The target is a DUF2314 domain-containing protein from Nocardioides: MHPSGHNWEGENLKSVVCDHRQVPSNEHGSRDVDFVLGDGEALNREHPRTFEIPSREERERLKPGDLVKLLFEILRPEPEGPFAERMWVEVTEIVGDGYVGSLDNDPQVIRSVRPGGRIEFLPHHVIAIWDDGV

The starting binder is a nanobody, numbered sequentially along its chain: QVQLVESGGGSVQPGESLRLSCQASGRSISLFGMAWYRQAPGKQRELVARISYNGITTYGDSAWGRFTISRDNTRNTVYLQMTSLNVEDTAVYYCNGQDIGGLLDDKFQSYWGRGTQVTVSS

Predicted starting complex, target first:
């Protein structure tokens, strides 16, 4: 049994979060990842009237150029800092059932990714889609 | 309004264990991120452990391998199981919570308990 107390399957974040956390080739993984993506579908299920997200169909039909909001949960929050940042990501590639995007915000607290940085995500991570027709 | 109340602190000898509890009231914490911080005299407050709304955990360097954070949303409570305590663990331990998925979706409100003292001495 792990001393971390985390021995559940982690249904919504298990494989993606683990893949983000590796350290270490000097070109690729030499930086520690300081966030995990939150599960927007899970949040919506618990608060359907106040944490609204785009439909599953909309989240599954993203194309390069679309701008989406993701929840970046901070792994080691500072005592006076936030536990998460909500940031925009521009879709650049569709890969299997998911996406690769480019971070469009300058993070307030997160340091392991910068504007333009590569973010892999799945439809269930998407909490908003930018609609500039408004 | 959320209140957080820590309990379970006390005096113990090196090598012993304690379990801290953080009882929340006012609102359900089911979509809160929750964390334990500690502050020893003359030091800055530091992260001990955090746990996400869905149970993903992170530990501060001083706690890794010895402490376990857990949550029971049906009791509105977060726990910190501390084992193999040493004198460097002497501090006030604070529970902290932020609602990351509720009605305050445009900003985060942070809630703190008043702390519980843990003293490890031989």
């Amino acid at each position: 049994m792990h001393p971390s107390g985390h021995n559940w399957e982690g249904e919504n974040l298990k494989s993606v979060v683990c893949d983000h956390r590796q350290v270490p080739s000097n070109e690729h993984g030499s930086r520690d990842v300081d966030f995990v993506l939150g599960d927007g579908e899970a949040l919506n299920r618990e608060h359907p009237r106040t944490f609204e997200i785009p439909s599953r169909e909309e989240r599954e039909r993203l194309k390069p150029g679309d701008l989406v909001k993701l929840l970046f949960e901070i792994l080691r929050p500072e005592p006076e800092g936030p536990f998460a940042e909500r940031m925009w990501v521009e879709v650049t590639e569709i890969v299997g059932d998911g996406y690769v995007g480019s971070l469009d915000n300058d993070p307030q607290v997160i340091r392991s990714v910068r504007p333009g940085g590569r973010i892999e995500f799945l439809p269930h991570h998407v909490i908003a889609i930018w609609d500039d027709g408004v | 309004q959320v209140q957080l109340v820590e309990s379970g602190g006390g005096s113990v000898q090196p090598g012993e264990s304690l379990r801290l509890s953080c009882q929340a009231s006012g609102r359900s914490i089911s979509l809160f991120g929750m964390a334990w911080y500690r502050q020893a005299p003359g030091k800055q407050r530091e992260l001990v452990a955090r746990i996400s709304y869905n149970g993903i955990t992170t530990y501060g360097d001083s706690a890794w391998g010895r402490f376990t954070i857990s949550r029971d949303n049906t009791r509105n409570t977060v726990y910190l199981q501390m084992t193999s305590l040493n004198v460097e663990d002497t501090a006030v331990y604070y529970c902290n919570g932020q609602d990351i998925g509720g009605l305050l979706d445009d900003k985060f409100q942070s809630y703190w308990g008043r702390g519980t003292q843990v003293t490890v001495s031989s």

All structures and outcomes here are computed predictions, and none was tested experimentally.

## Variant 1

I56A/I100Y/G102M was predicted to strengthen binding and became the baseline. In the binder's CDR3, Ile100 had offered only a backbone hydrogen bond to target Arg86. Tyr100 kept it and packed against target Leu71, Glu73, Phe83 and Ala84. Ala56 and Met102 made little contact, so the ring covering this largely nonpolar patch probably mattered most, though it was not tested alone.

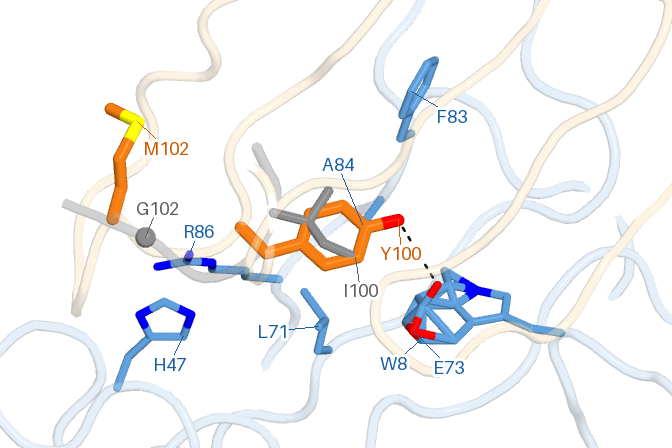
I100Y and G102M near target Leu71, Glu73, Phe83 and Arg86, with old side chains gray, new ones orange and target residues blue. Throughout, dashed lines are the polar contacts of just the one model drawn; the description keeps to bonds found in a majority of the models.

## Variant 2

L31I/Y53H/M102D was predicted to be harmful. In CDR1, Ile31 gained a backbone hydrogen bond to target His47 but lost leucine's packing on target Leu43. In CDR2, His53 still reached that leucine but gave up tyrosine's contacts with target Asp39 and Glu73. Asp102 remained peripheral.

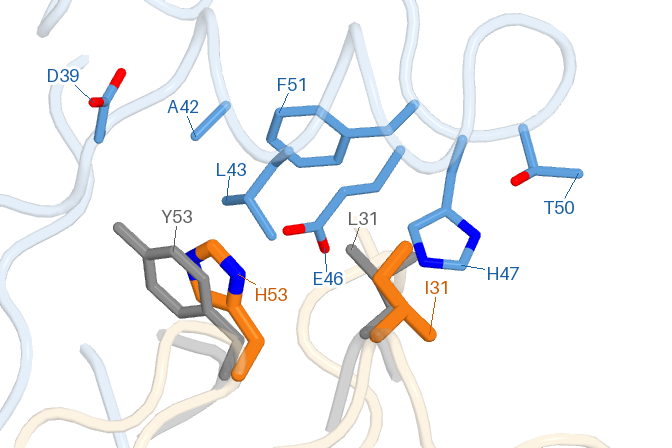
Y53H and L31I near target Asp39, Leu43 and His47.

## Variant 3

L31F/R50E/Y100M was predicted to weaken binding sharply, leaving no reliable pose. Binder Arg50 had formed a salt bridge with target Glu73, so glutamate there would be expected to repel it. The simultaneous loss of the binder's Tyr100 ring offered another explanation.

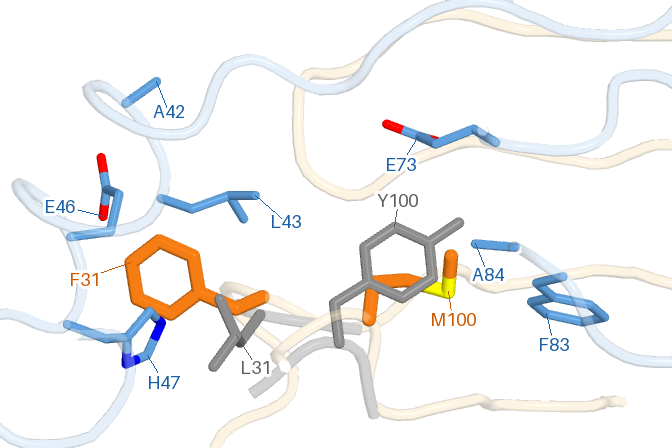
Y100M and L31F, overlaid on the baseline pose, near target Leu43, His47 and Phe83.

## Variant 4

With Y53S/T58A, the modelled interface improved, and both CDR2 mutations were carried forward. Ser53 traded tyrosine's packing for side-chain and backbone hydrogen bonds to target Glu73. Ala58 lost a hydrogen bond but still packed on target Leu75 and Arg76. Smaller side chains may have let the loop settle, since binder Asn54 and Ala56 now reached target Asp39 and Val36, respectively.

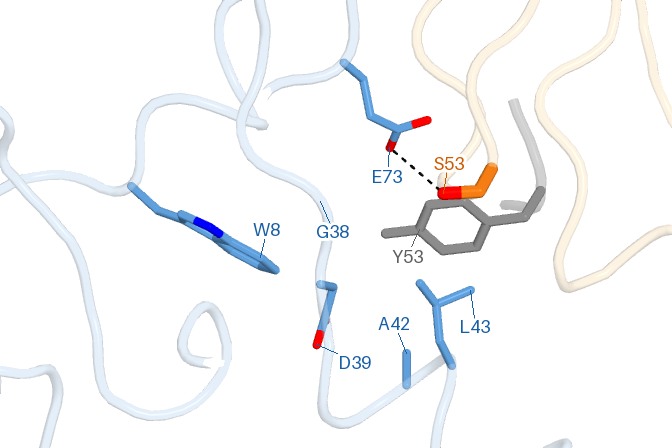
Y53S near target Asp39, Leu43 and Glu73.

## Variant 5

S53H/G101D/F108N was predicted to diminish binding greatly. His53 made several contacts but lacked serine's backbone bond to target Glu73, and Asp101 only grazed the target. In CDR3, Phe108 had packed against target Ala84 and Arg86, which the smaller, polar Asn108 hardly reached. That lost packing may have contributed.

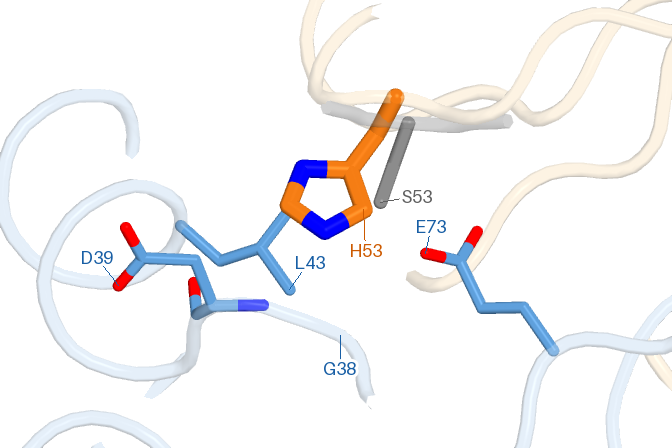
S53H near target Asp39, Leu43 and Glu73.

## Variant 6

The modelled interface deteriorated markedly with Y59P/G101S/F108Y. Pro59 retained the backbone bond to target Arg76, and Ser101, like glycine, only brushed target Thr50. Tyr108 exchanged packing on target Arg86 for a hydrogen bond. The pose shifted, but these modest contact changes did not explain so large a loss.

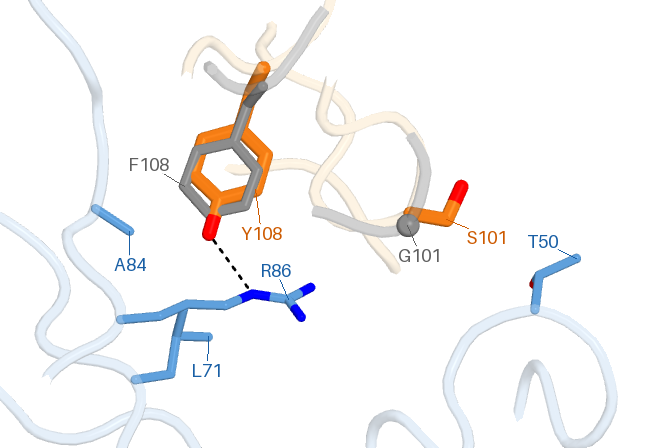
F108Y and G101S near target Thr50, Ala84 and Arg86.

## Variant 7

S53V/Y100E/F108L was predicted to be very harmful, and no dependable pose emerged. Valine lacked the hydroxyl with which binder Ser53 bonded to target Glu73. Glutamate put a negative charge where binder Tyr100 had also bonded to that acid, and leucine removed another aromatic ring from CDR3.

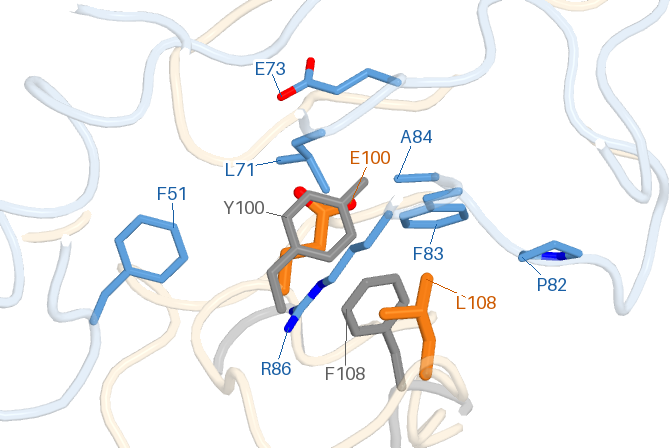
Y100E and F108L near target Leu71, Glu73, Phe83 and Arg86.

## Variant 8

Y59I/G101S/K107R was predicted to boost binding and became the baseline. Ile59 kept the backbone bond to target Arg76, while Arg107, like lysine, made no lasting contact. The gains lay along CDR3: the backbones of Ser101 and Tyr100 bonded to target Arg86, and Met102 paired its backbone with that of target Thr50 while packing on target Phe51. G101S had also appeared in variant 6, so any benefit apparently depended on the accompanying mutations.

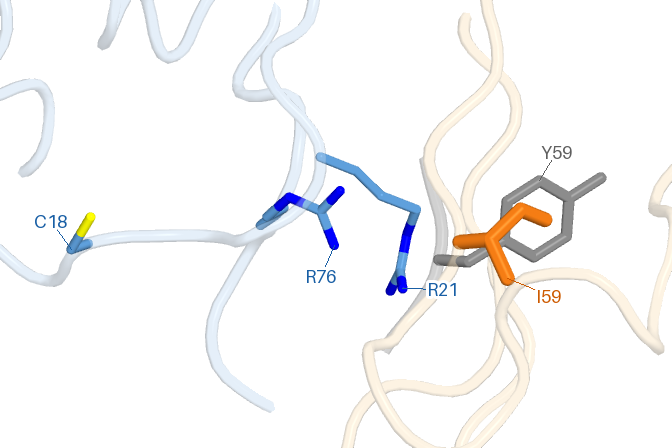
Y59I near target Arg76.

## Variant 9

Q98V/Y100Q/L103Q was predicted to weaken binding severely, and the binder could not be placed with confidence. Valine could not reproduce the side-chain hydrogen bonds from binder Gln98 to the backbone of target Gly81 and Phe83. The two new glutamines also replaced CDR3 packing residues, including the leucine that had rested on target Thr50.

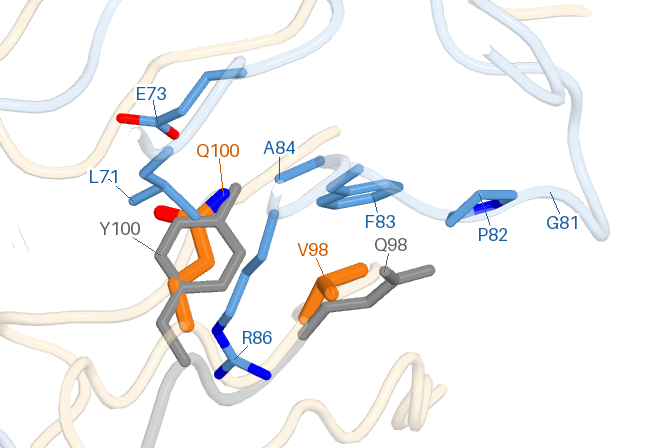
Y100Q and Q98V, overlaid on the baseline pose, near target Gly81, Pro82 and Phe83.

## Variant 10

With M34D/S52Y/G97M, the modelled interface deteriorated greatly. Tyr52 packed on target Val36, Glu73 and Leu75, far more contact than serine had made, while Asp34 and Met97 contributed little. However, the pose moved, and binder Leu31 lost its packing on target Leu43. The added bulk may have displaced the binder, or Asp34 may have unsettled a position that usually faces the nanobody core.

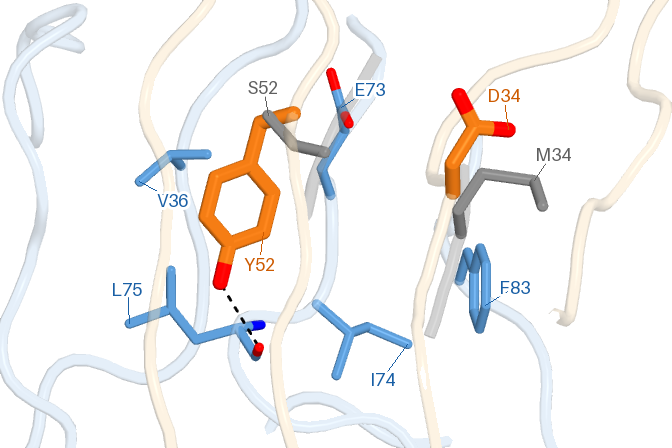
S52Y and M34D near target Val36, Glu73, Leu75 and Phe83.

## Variant 11

L31M/A58E/D105N was predicted to diminish binding substantially. Glu58 gained a salt bridge with target Arg76, but Met31 lost a backbone bond to target His47, and Asn105 lost one to target Arg86. Binder Tyr37 and Arg50 also stopped packing on target Phe83. These scattered losses apparently outweighed the new charge pair.

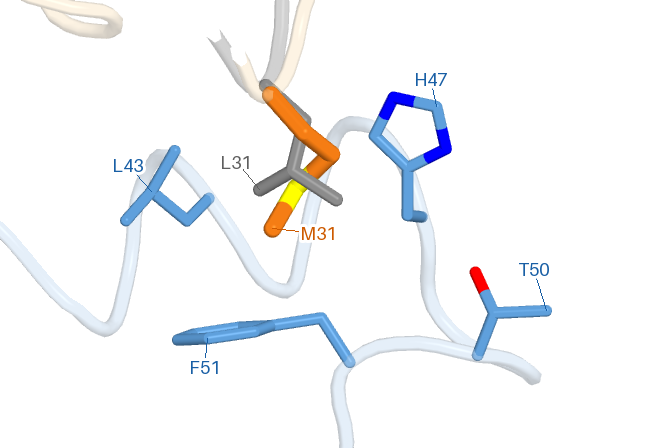
L31M near target Leu43, His47 and Phe51.

## Variant 12

L31N/Y100D/D106F was predicted to be highly harmful and gave no trustworthy pose. Binder Leu31 had packed against target Leu43, His47 and Phe51, a site probably ill suited to polar asparagine. Aspartate replaced the binder's Tyr100 ring with a negative charge near target Glu73. Binder Asp106 had made only marginal contact.

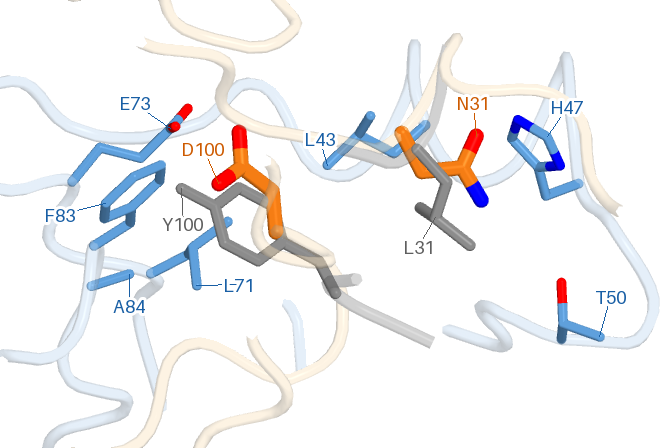
Y100D and L31N, overlaid on the baseline pose, near target Leu43, His47, Glu73 and Phe83.

## Variant 13

A58S/M102V/F108Y was predicted to weaken binding considerably. Ser58 traded packing for a hydrogen bond to the backbone of target Leu75. The shorter Val102 lost methionine's contacts with target Thr50, Phe51 and Ile127. Tyr108 bonded to target Arg86 but no longer packed on target Leu71. The new polar contacts seemed a poor exchange for that packing.

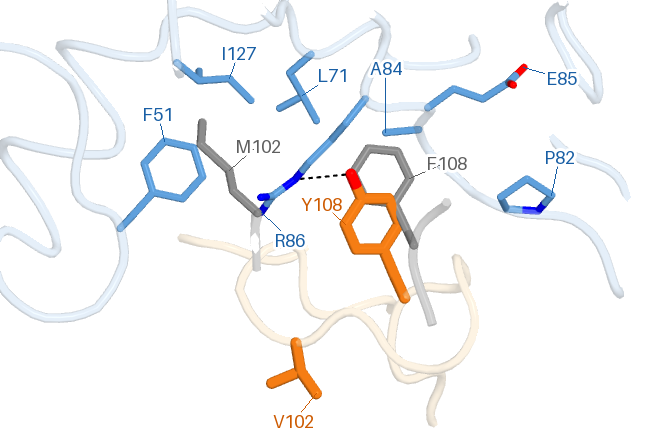
F108Y and M102V near target Phe51, Leu71, Arg86 and Ile127.

## Variant 14

S52A/Q98R/Y100D was predicted to be severely harmful, with the pose left uncertain. Binder Ser52 had hardly touched the target, making the CDR3 changes likelier causes. Arginine may have been too long for binder Gln98's place beside target Pro82 and Phe83, and aspartate again removed the Tyr100 ring.

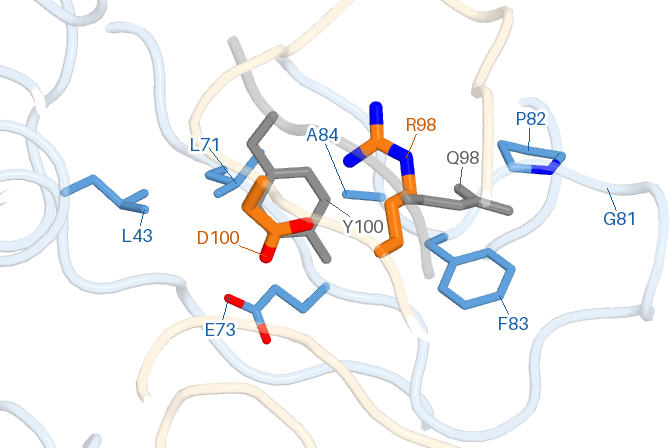
Y100D and Q98R near target Glu73, Pro82 and Phe83.

## Variant 15

G33L/Y100M was predicted to diminish binding drastically, and no credible pose was found. Methionine, though hydrophobic, lacked tyrosine's flat ring and the hydroxyl for target Glu73. Leucine also added bulk where binder Gly33 lay near target Phe83, so either mutation could have been responsible.

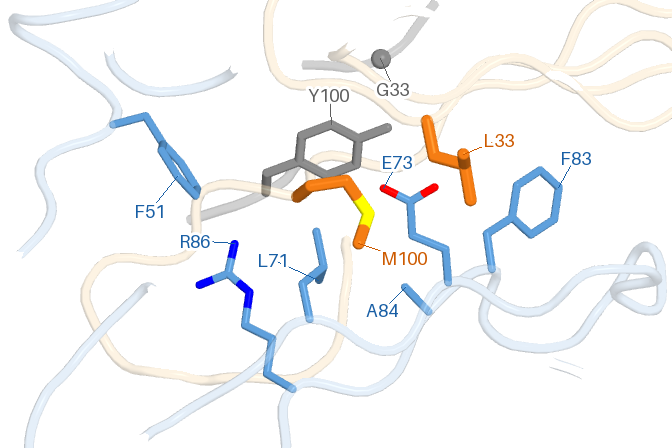
Y100M and G33L, overlaid on the baseline pose, near target Leu71, Glu73 and Phe83.

## Variant 16

The modelled interface deteriorated sharply with N54R/N96F. Asn54 had packed on target Asp39 and bonded to its backbone, whereas Arg54 formed no salt bridge there and packed only on target Gly38. Phe96 contacted target Phe83, as asparagine had. The larger side chains may have driven the accompanying shift, which cost binder Ser30 its bond to target His47.

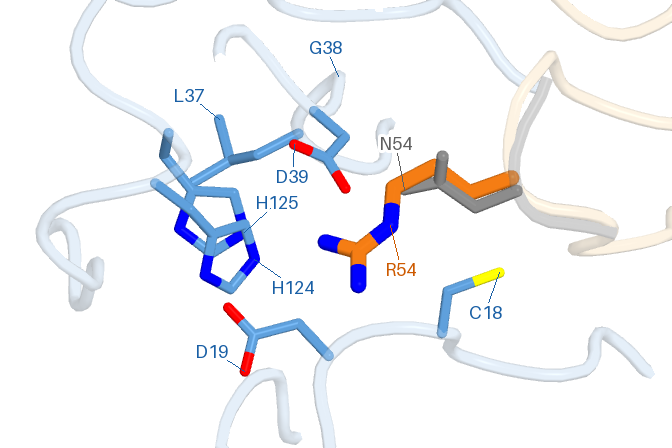
N54R, with the old binder overlaid on the new pose, near target Gly38 and Asp39.

## Variant 17

S52T/S53D/L103N was predicted to weaken binding. Thr52 remained peripheral, and Asn103 gained hydrogen bonds to the backbone of target Thr50, Glu52 and Ile127. Asp53, however, replaced serine's bonds to target Glu73 with a nearby like charge. Repulsion there, and binder Leu31's lost packing on target His47 and Phe51, plausibly outweighed the gains.

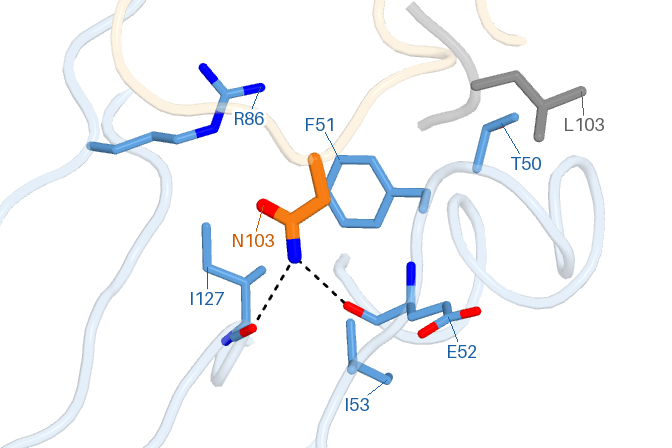
L103N, with the old binder overlaid on the new pose, near target Thr50, Glu52 and Ile127.

## What the predictions favor

The best design was variant 8, carrying Y53S/I56A/T58A/Y59I/I100Y/G101S/G102M/K107R. It had a confidently modelled interface and was predicted to bind far better than the starting nanobody.

Its sequence was: QVQLVESGGGSVQPGESLRLSCQASGRSISLFGMAWYRQAPGKQRELVARISSNGATAIGDSAWGRFTISRDNTRNTVYLQMTSLNVEDTAVYYCNGQDYSMLLDDRFQSYWGRGTQVTVSS

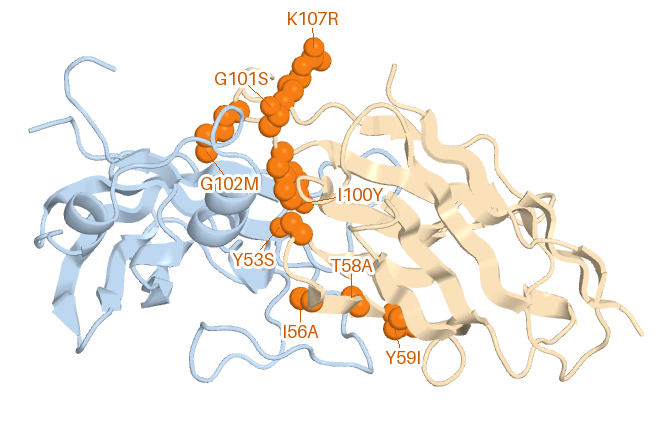
The final complex, with the target pale blue, the binder pale orange and side chains that differ from the start shown as orange spheres.

The predictions favored tyrosine at binder position 100, covering target Leu71, Phe83 and Ala84 and bonding to target Glu73. Every variant that replaced it lost a reliable pose, although each carried other mutations. Target Glu73 was best matched by positive Arg50 and small, polar Ser53. Binder Gln98 and framework Tyr37 supplied hydrogen bonds to the backbone of the target loop from Pro77 to Phe83.

Nonpolar side chains were favored around this center: binder Leu31 against target Leu43 and His47, Met102 against target Phe51 and Ile127, Phe108 against target Leu71, and a small Ala58 against target Leu75. The CDR3 backbone also bonded to target Arg86.

With no mutation tested alone, the predictions tentatively argued against acids near target Glu73, extra bulk at binder positions 52 to 54, and trading established packing for an isolated hydrogen bond or salt bridge.